# A helical minibinder against a probable Fe(2+)-trafficking protein

A phenylalanine stood out at this site, carried on a loop just ahead of a tyrosine and a proline. It belonged to the target, a probable Fe(2+)-trafficking protein from Psittacicella. All structures here were modelled, and every verdict on binding was a prediction drawn from them rather than a measurement.

Target sequence: MTRMVFCQYLNKEAPGLPAQFYPGEIGKRIFENISAEAWAIWLKKQTMLVNEHHYNLMNLEHRKILEQAMVDFLFNGKDVTVKGYVAPEKEEQEQEQGEGRFKAL

Starting minibinder, 93 residues: SKEERQKRKKAIIETLLSRLQELLPIVLEGGRKAKPSEKAPFLQALIEIDGIMFSLYAWLEDDGDEDEQFLEAMRPHAKSINQRIIDLIKQLQ

A model of the two together, with the target as the first chain:
């Protein structure tokens, strides 16, 4: 039995997540309003941001930045380039090359 | 109730850890065996692992009605898994 939500990212009804995978009010908002498909798209974007900006997921400040990017991407229709981090164009090109994590495969 | 919230939080953490354990062999074996044309499942697993780690740390930092003993037991596992992912990525470069 697949739970359906009206996905605010896709603007249509789609299968939701099987559980609230992210905590708190943000996690509840995602569970109620974001489809599994949209969540998968965010996960891909998250990995691109981690590679682009060299984030360490053990670092709380980096996770706060990613959390804001998640909300902006899923709900606010925004460029998920991290706010407050304005990378030079050359660094963006190097980060877009997928520095090591995917290219070395 | 408070007990229901704690059980749900624990169940979600256990689900995330279980999924992570399913994905790690794919990444570890894929990194040693994959040809460029066979890397898509490997890359998808890395993407899911990043998402799981992000969510897991958020749940471990959530100060609600958590079972402190359980959460303290889980933090070293999450750190060990994250370090294994970092090491694997360096090895694949």
């Amino acid at each position: 039995m697949t739970r359906m939500v009206f996905c605010q990212y896709l603007n249509k009804e789609a299968p939701g997540l099987p559980a609230q995978f992210y905590p708190g009010e943000i996690g509840k908002r995602i569970f109620e309003n974001i489809s599994a498909e949209a969540w998968a798209i965010w996960l891909k974007k998250q990995t691109m941001l981690v590679n682009e900006h060299h984030y360490n997921l053990m670092n709380l400040e980096h996770r706060k930045i990613l959390e804001q990017a998640m909300v902006d991407f899923l709900f606010n229709g925004k460029d998920v380039t991290v706010k407050g981090y304005v990378a030079p164009e050359k660094e963006e090109q190097e980060q877009e090359q997928g520095e090591g994590r995917f290219k070395a495969l | 109730s408070k007990e229901e919230r704690q059980k749900r939080k624990k169940a979600i953490i256990e689900t995330l850890l279980s999924r992570l354990q399913e994905l790690l062999p794919i990444v570890l074996e894929g990194g040693r065996k994959a040809k460029p044309s066979e890397k898509a499942p490997f890359l998808q697993a890395l993407i899911e692992i990043d998402g799981i780690m992000f969510s897991l740390y958020a749940w471990l930092e959530d100060d609600g009605d958590e079972d402190e003993q359980f959460l303290e037991a889980m933090r070293p596992h999450a750190k060990s898994i994250n370090q294994r992912i970092i090491d694997l990525i360096k090895q694949l470069q």

Each design added mutations to the best design so far and was compared with it.

## The central helix and its flanks

The first design changed binder phenylalanine 54 to leucine and isoleucine 89 to tyrosine. Predicted binding was about the same, and the starting design stayed. On the second helix, Phe54 had lain against target Tyr22, Gln46, Arg63, Leu66, Glu67 and Met70. The smaller leucine lost Glu67 and Met70 but remained hydrophobic, which may have sufficed. Tyr89 met target Arg101, as isoleucine had.

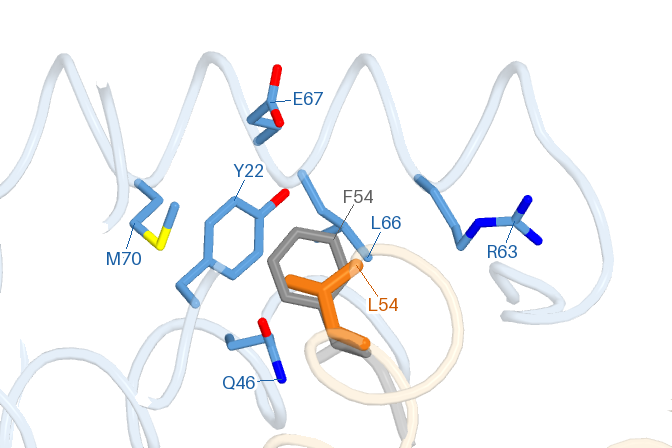
Phenylalanine 54 to leucine among target Tyr22, Gln46, Arg63, Leu66, Glu67 and Met70, with the old side chain gray, the new one orange and target residues blue. Here and below, any dashes link polar atoms that lie close in one sampled model; the text counts only contacts that most of the models share.

Changing binder arginine 8 to glutamine and lysine 39 to tyrosine left computed binding essentially level, so neither mutation was kept. Gln8 hydrogen-bonded to target Gln20, which arginine had only grazed. Tyr39 gave up the lysine's packing and backbone hydrogen bond with target Leu105. Gain and loss may have cancelled, or both may have mattered little.

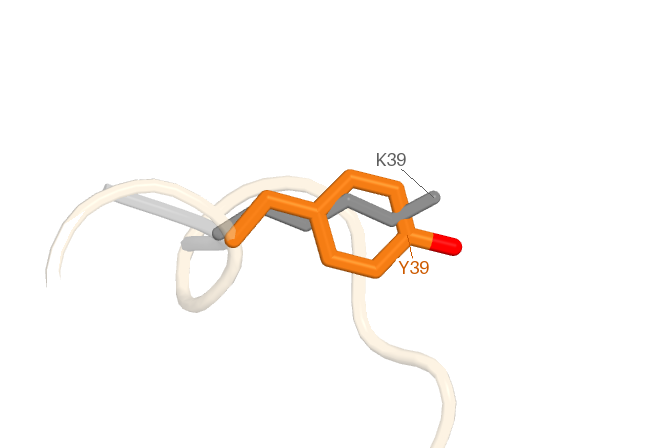
Lysine 39 to tyrosine, with the old binder overlaid on the new pose and no target residue near enough to draw.

With binder serine 55 to asparagine and methionine 74 to isoleucine, predicted binding was stronger, and this became the best design so far. Ser55 had only brushed target Phe21, Tyr22, Pro23 and Trp39, whereas the somewhat longer asparagine settled against Phe21. Position 74, on the third helix, had no lasting target contact before or after. Closer packing on the ring was a plausible cause, though neither mutation was tested alone.

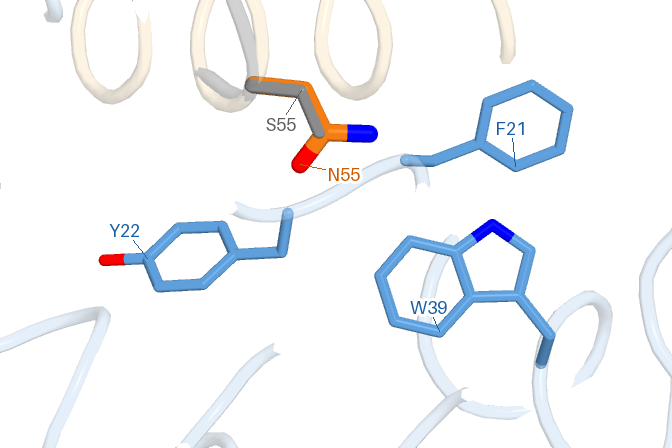
Serine 55 to asparagine beside target Phe21, Tyr22 and Trp39.

The next design, binder tyrosine 57 to leucine with glutamine 93 to tyrosine, was expected to hurt binding and was dropped. The new leucine touched the same target residues as the tyrosine: Leu57, Met58 and Arg63. At the binder's end, Tyr93 rested on target Asn51, where glutamine had skimmed Gly100. These contacts did not explain the decline, although a broad ring may cover that patch better than leucine.

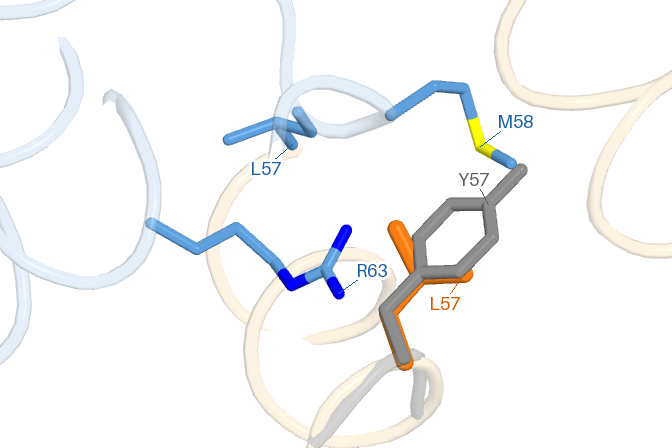
Tyrosine 57 to leucine against target Leu57, Met58 and Arg63.

## Around the target's aromatic loop and helices

When binder leucine 16 to glutamine was combined with glutamate 61 to arginine, computed binding fell sharply and the pair was discarded. The model found no reliable docking arrangement, so new contacts could not be read. Leu16 had lightly touched target Phe21, and Glu61 had lain near target Arg63. A second arginine there could have been repelled, and a polar residue at 16 could have loosened the binder's own packing.

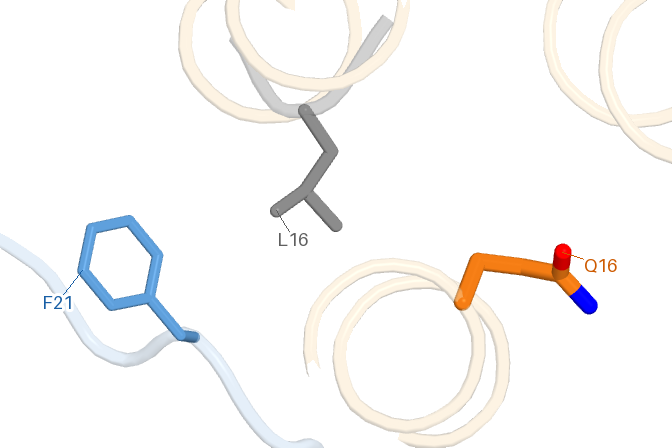
Leucine 16 to glutamine near target Phe21, with the variant overlaid on the earlier pose.

Binder glutamine 44 to lysine and glycine 51 to aspartate gave much weaker predicted binding and were not retained. Position 44 stayed clear of the target. Gly51 had hydrogen-bonded through its backbone to target Gln46; Asp51 lost that bond and pressed against target Leu43. Glycine lets helices approach closely, so the likely problem was a charged side chain wedged beside a hydrophobic one.

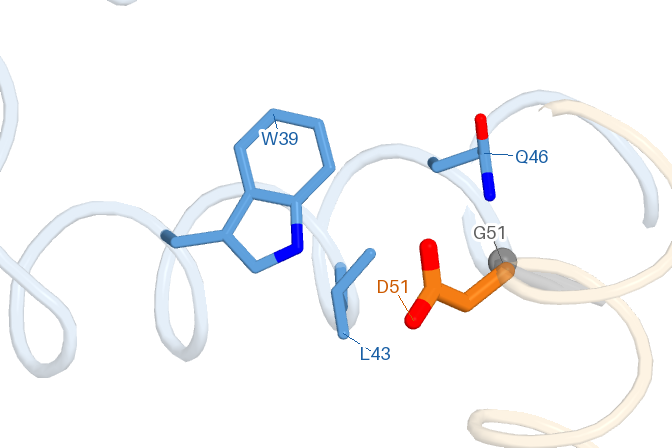
Glycine 51 to aspartate beside target Trp39, Leu43 and Gln46.

Binder asparagine 55 to phenylalanine, together with leucine 92 to tyrosine, sent computed binding far down, and both were set aside. Phe55 kept the contact with target Phe21 and added Trp39 and Leu43. Tyr92 reached target Ala104 and Leu105, where leucine had held no stable contact. More contact therefore did not mean a better prediction; perhaps the ring at 55 was too bulky for a space that accepted serine and asparagine.

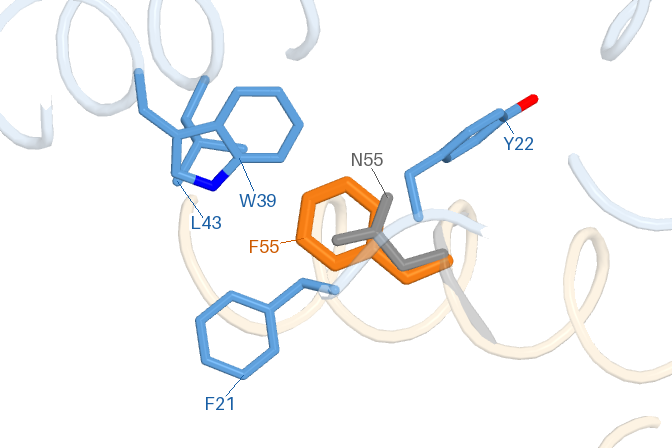
Asparagine 55 to phenylalanine among target Phe21, Tyr22, Trp39 and Leu43.

The pairing of binder isoleucine 12 to lysine and tryptophan 59 to leucine was expected to hurt greatly and went no further. No trustworthy pose emerged. Trp59 had covered target Phe21, Tyr22 and Pro23 and hydrogen-bonded to the Phe21 backbone. Leucine offers neither the flat surface nor the ring NH of tryptophan. Lysine also brought charge to where Ile12 had grazed target Ala19, Gln20 and Phe21, so either mutation could have been responsible.

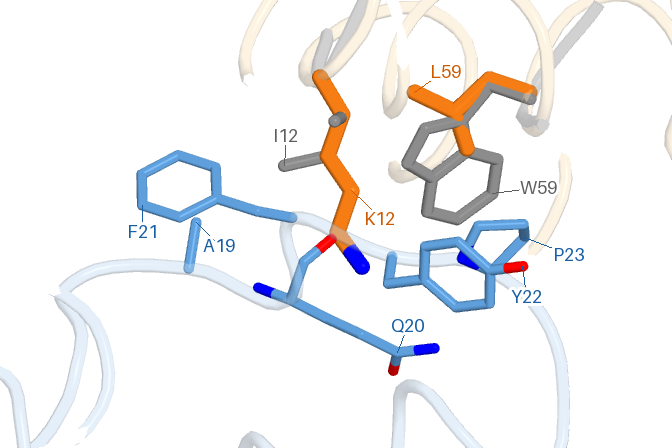
Tryptophan 59 to leucine and isoleucine 12 to lysine along target Ala19 to Pro23, with the variant overlaid on the earlier pose.

## The third helix and the length of the second

Binder lysine 79 to arginine and glutamine 93 to serine made no real difference to predicted binding, and the best design so far stood. Arg79 leaned on target Met58 as lysine had, preserving a long, positive side chain. Ser93 lost only a glancing contact with target Gly100, which apparently contributed little.

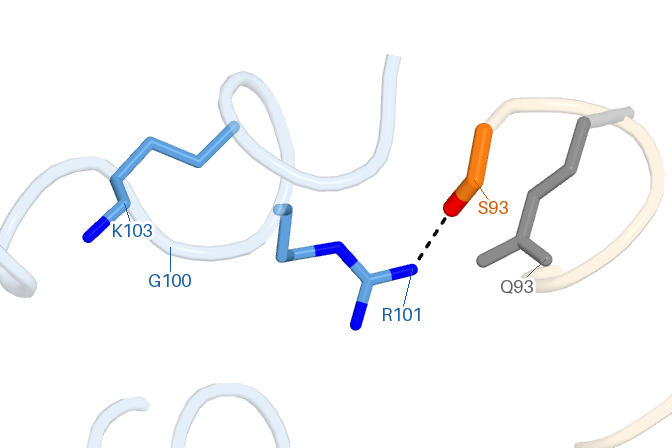
Glutamine 93 to serine near target Gly100, Arg101 and Lys103.

For binder isoleucine 47 to methionine with glutamate 61 to glutamine, predicted binding was far weaker, and neither was carried forward. Ile47 had fitted against target Leu43, Lys44 and Thr47, and the more flexible methionine lost Leu43. Gln61 hydrogen-bonded to target Arg63, which glutamate had only just reached, but it carried no negative charge. Looser packing, lost charge attraction or both could account for the drop.

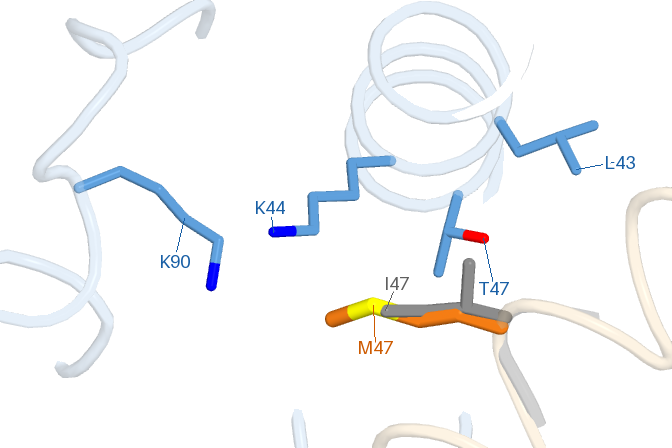
Isoleucine 47 to methionine with target Leu43, Lys44, Thr47 and Lys90.

Computed binding went up with binder alanine 58 to glycine and histidine 77 to phenylalanine, making this the best design so far. Ala58 had sat against target Tyr22 and Pro23, which glycine scarcely touched. Neither residue at 77 held a consistent target contact. The contacts gave no clear explanation; removing a methyl group may have eased crowding, or Phe77 may have improved packing within the binder.

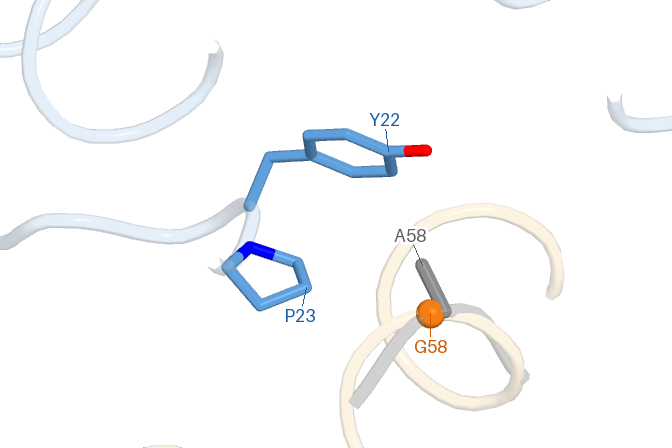
Alanine 58 to glycine beside target Tyr22 and Pro23.

A design with binder glycine 58 to alanine and asparagine 82 to lysine was expected to hurt considerably and was abandoned. Alanine regained its packing on target Tyr22 and Pro23. Asn82 had hydrogen-bonded to target Asn56 and touched Met58, whereas lysine only skimmed target Leu57 and Met58. The result fitted a preference for glycine at 58, but the lysine could equally have caused it.

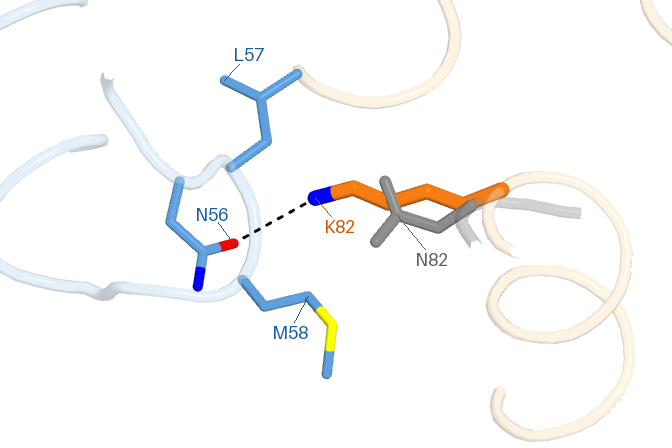
Asparagine 82 to lysine near target Asn56, Leu57 and Met58, with the old binder overlaid on the new pose.

## Toward the target's tail and the rim

Binder leucine 46 to phenylalanine and glutamate 61 to alanine lowered computed binding, so they were left behind. Phenylalanine, like leucine, made only marginal contact with target Thr47. Ala61 could not keep the salt bridge that Glu61 now formed with target Arg63. That loss seemed the likelier cause, since every design replacing Glu61 had fared worse, though always alongside another mutation.

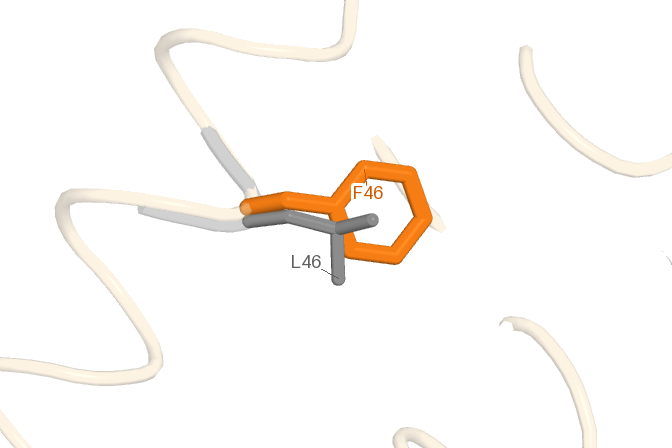
Leucine 46 to phenylalanine, with no target residue near enough to draw.

Predicted binding was weaker with binder leucine 16 to methionine and leucine 46 to glutamate, and the pair was not adopted. Met16 grazed target Phe21 as before. Glu46 went well beyond the leucine's light touch, packing on target Thr47, Gly100, Arg101 and Phe102. It also hydrogen-bonded to target Asn51 and the Arg101 backbone, and formed a salt bridge with Arg101. Stripping water from a charge and ordering a possibly mobile tail may have cost more than these bonds returned.

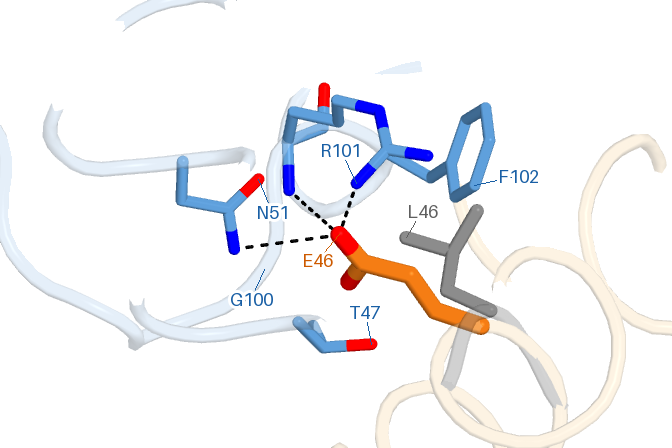
Leucine 46 to glutamate among target Thr47, Asn51, Gly100, Arg101 and Phe102, with the old binder overlaid on the new pose.

Binder proline 36 to glutamate, in a loop, and asparagine 82 to isoleucine were expected to help, and the result became the best design so far. Neither new residue held a steady target contact, and the links from Asn82 to target Asn56 and Met58 vanished. Instead the pose shifted: binder Leu28 met target Arg101, Leu46 met Thr47 and Ile74 met Phe21, while Lys79 left Met58. Any benefit seemed indirect, arising from how the helices sat.

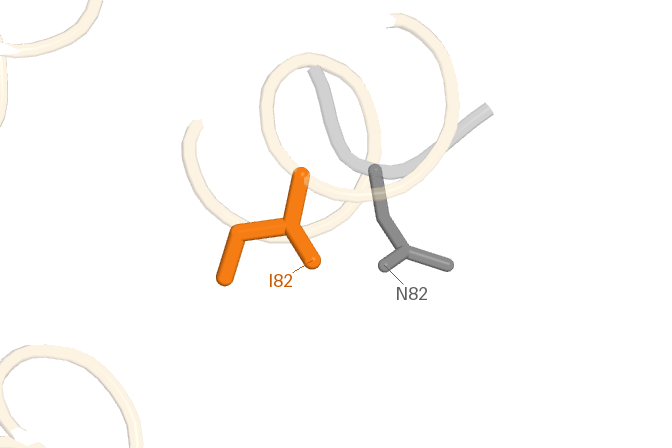
Asparagine 82 to isoleucine, with the old binder overlaid on the new pose and no target residue near enough to draw.

After binder phenylalanine 42 to lysine and isoleucine 74 to tyrosine, computed binding dropped steeply, and both were rejected. Lys42 lost a faint contact with target Phe102, and Tyr74 lost the packing on target Phe21. Binder Leu28, Leu43 and Leu46 also let go of the target, while Met53 met target Leu57, and Gln83 and Ile86 met target Met58. A new charge or a bulkier ring may have disturbed how the helices were seated.

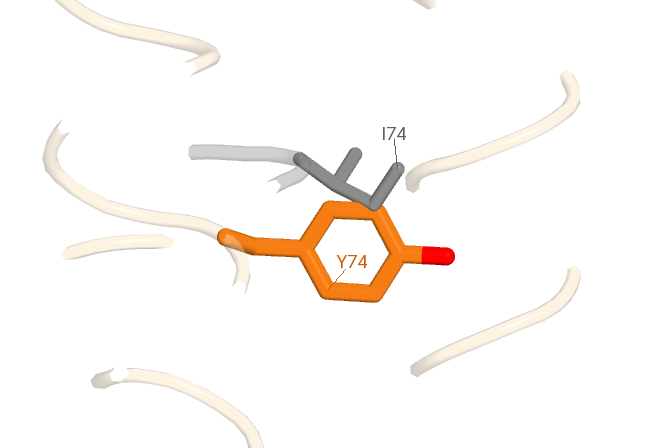
Isoleucine 74 to tyrosine, with the old binder overlaid on the new pose and no target residue near enough to draw.

## The whole interface

The best design overall carried Glu36, Asn55, Gly58, Ile74, Phe77 and Ile82 in place of the starting residues. Its interface was modelled with confidence, and its predicted binding was far stronger than at the start.

Final sequence: SKEERQKRKKAIIETLLSRLQELLPIVLEGGRKAKESEKAPFLQALIEIDGIMFNLYGWLEDDGDEDEQFLEAIRPFAKSIIQRIIDLIKQLQ

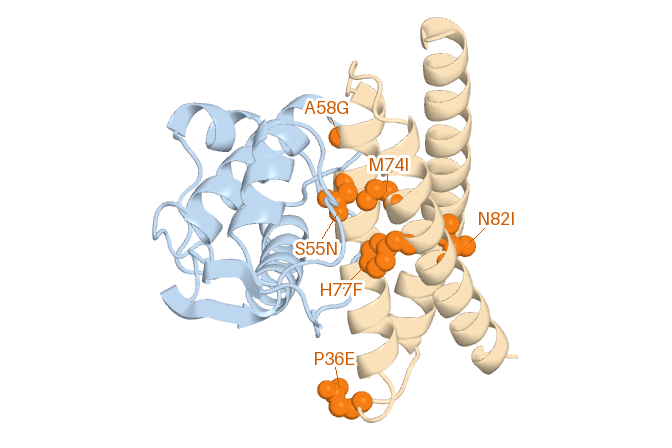
The final complex, with the target pale blue, the binder pale orange and side chains that differ from the start as orange spheres.

Although mutations were only tested in pairs, the predictions favored a binder that surrounded target Phe21. Binder Trp59 supplied a broad ring and a hydrogen bond, Asn55 a compact neighbor, and Ile74 and Phe77 hydrophobic cover. Along the second helix they favored glycine at 51 and probably 58, branched Ile47, a hydrophobic residue at 54 and aromatic Tyr57. Acidic binder residues matched the target's arginines: Glu61 with Arg63, and Asp50, never varied, with Arg101.

The predictions argued against charge at binder positions 12, 46 and 51, large rings at 55 and 74, and removing the charge at 61. Extra contacts with the target's tail brought no dependable gain, and the modelled interface appeared to reward close fit at the aromatic loop more than sheer reach.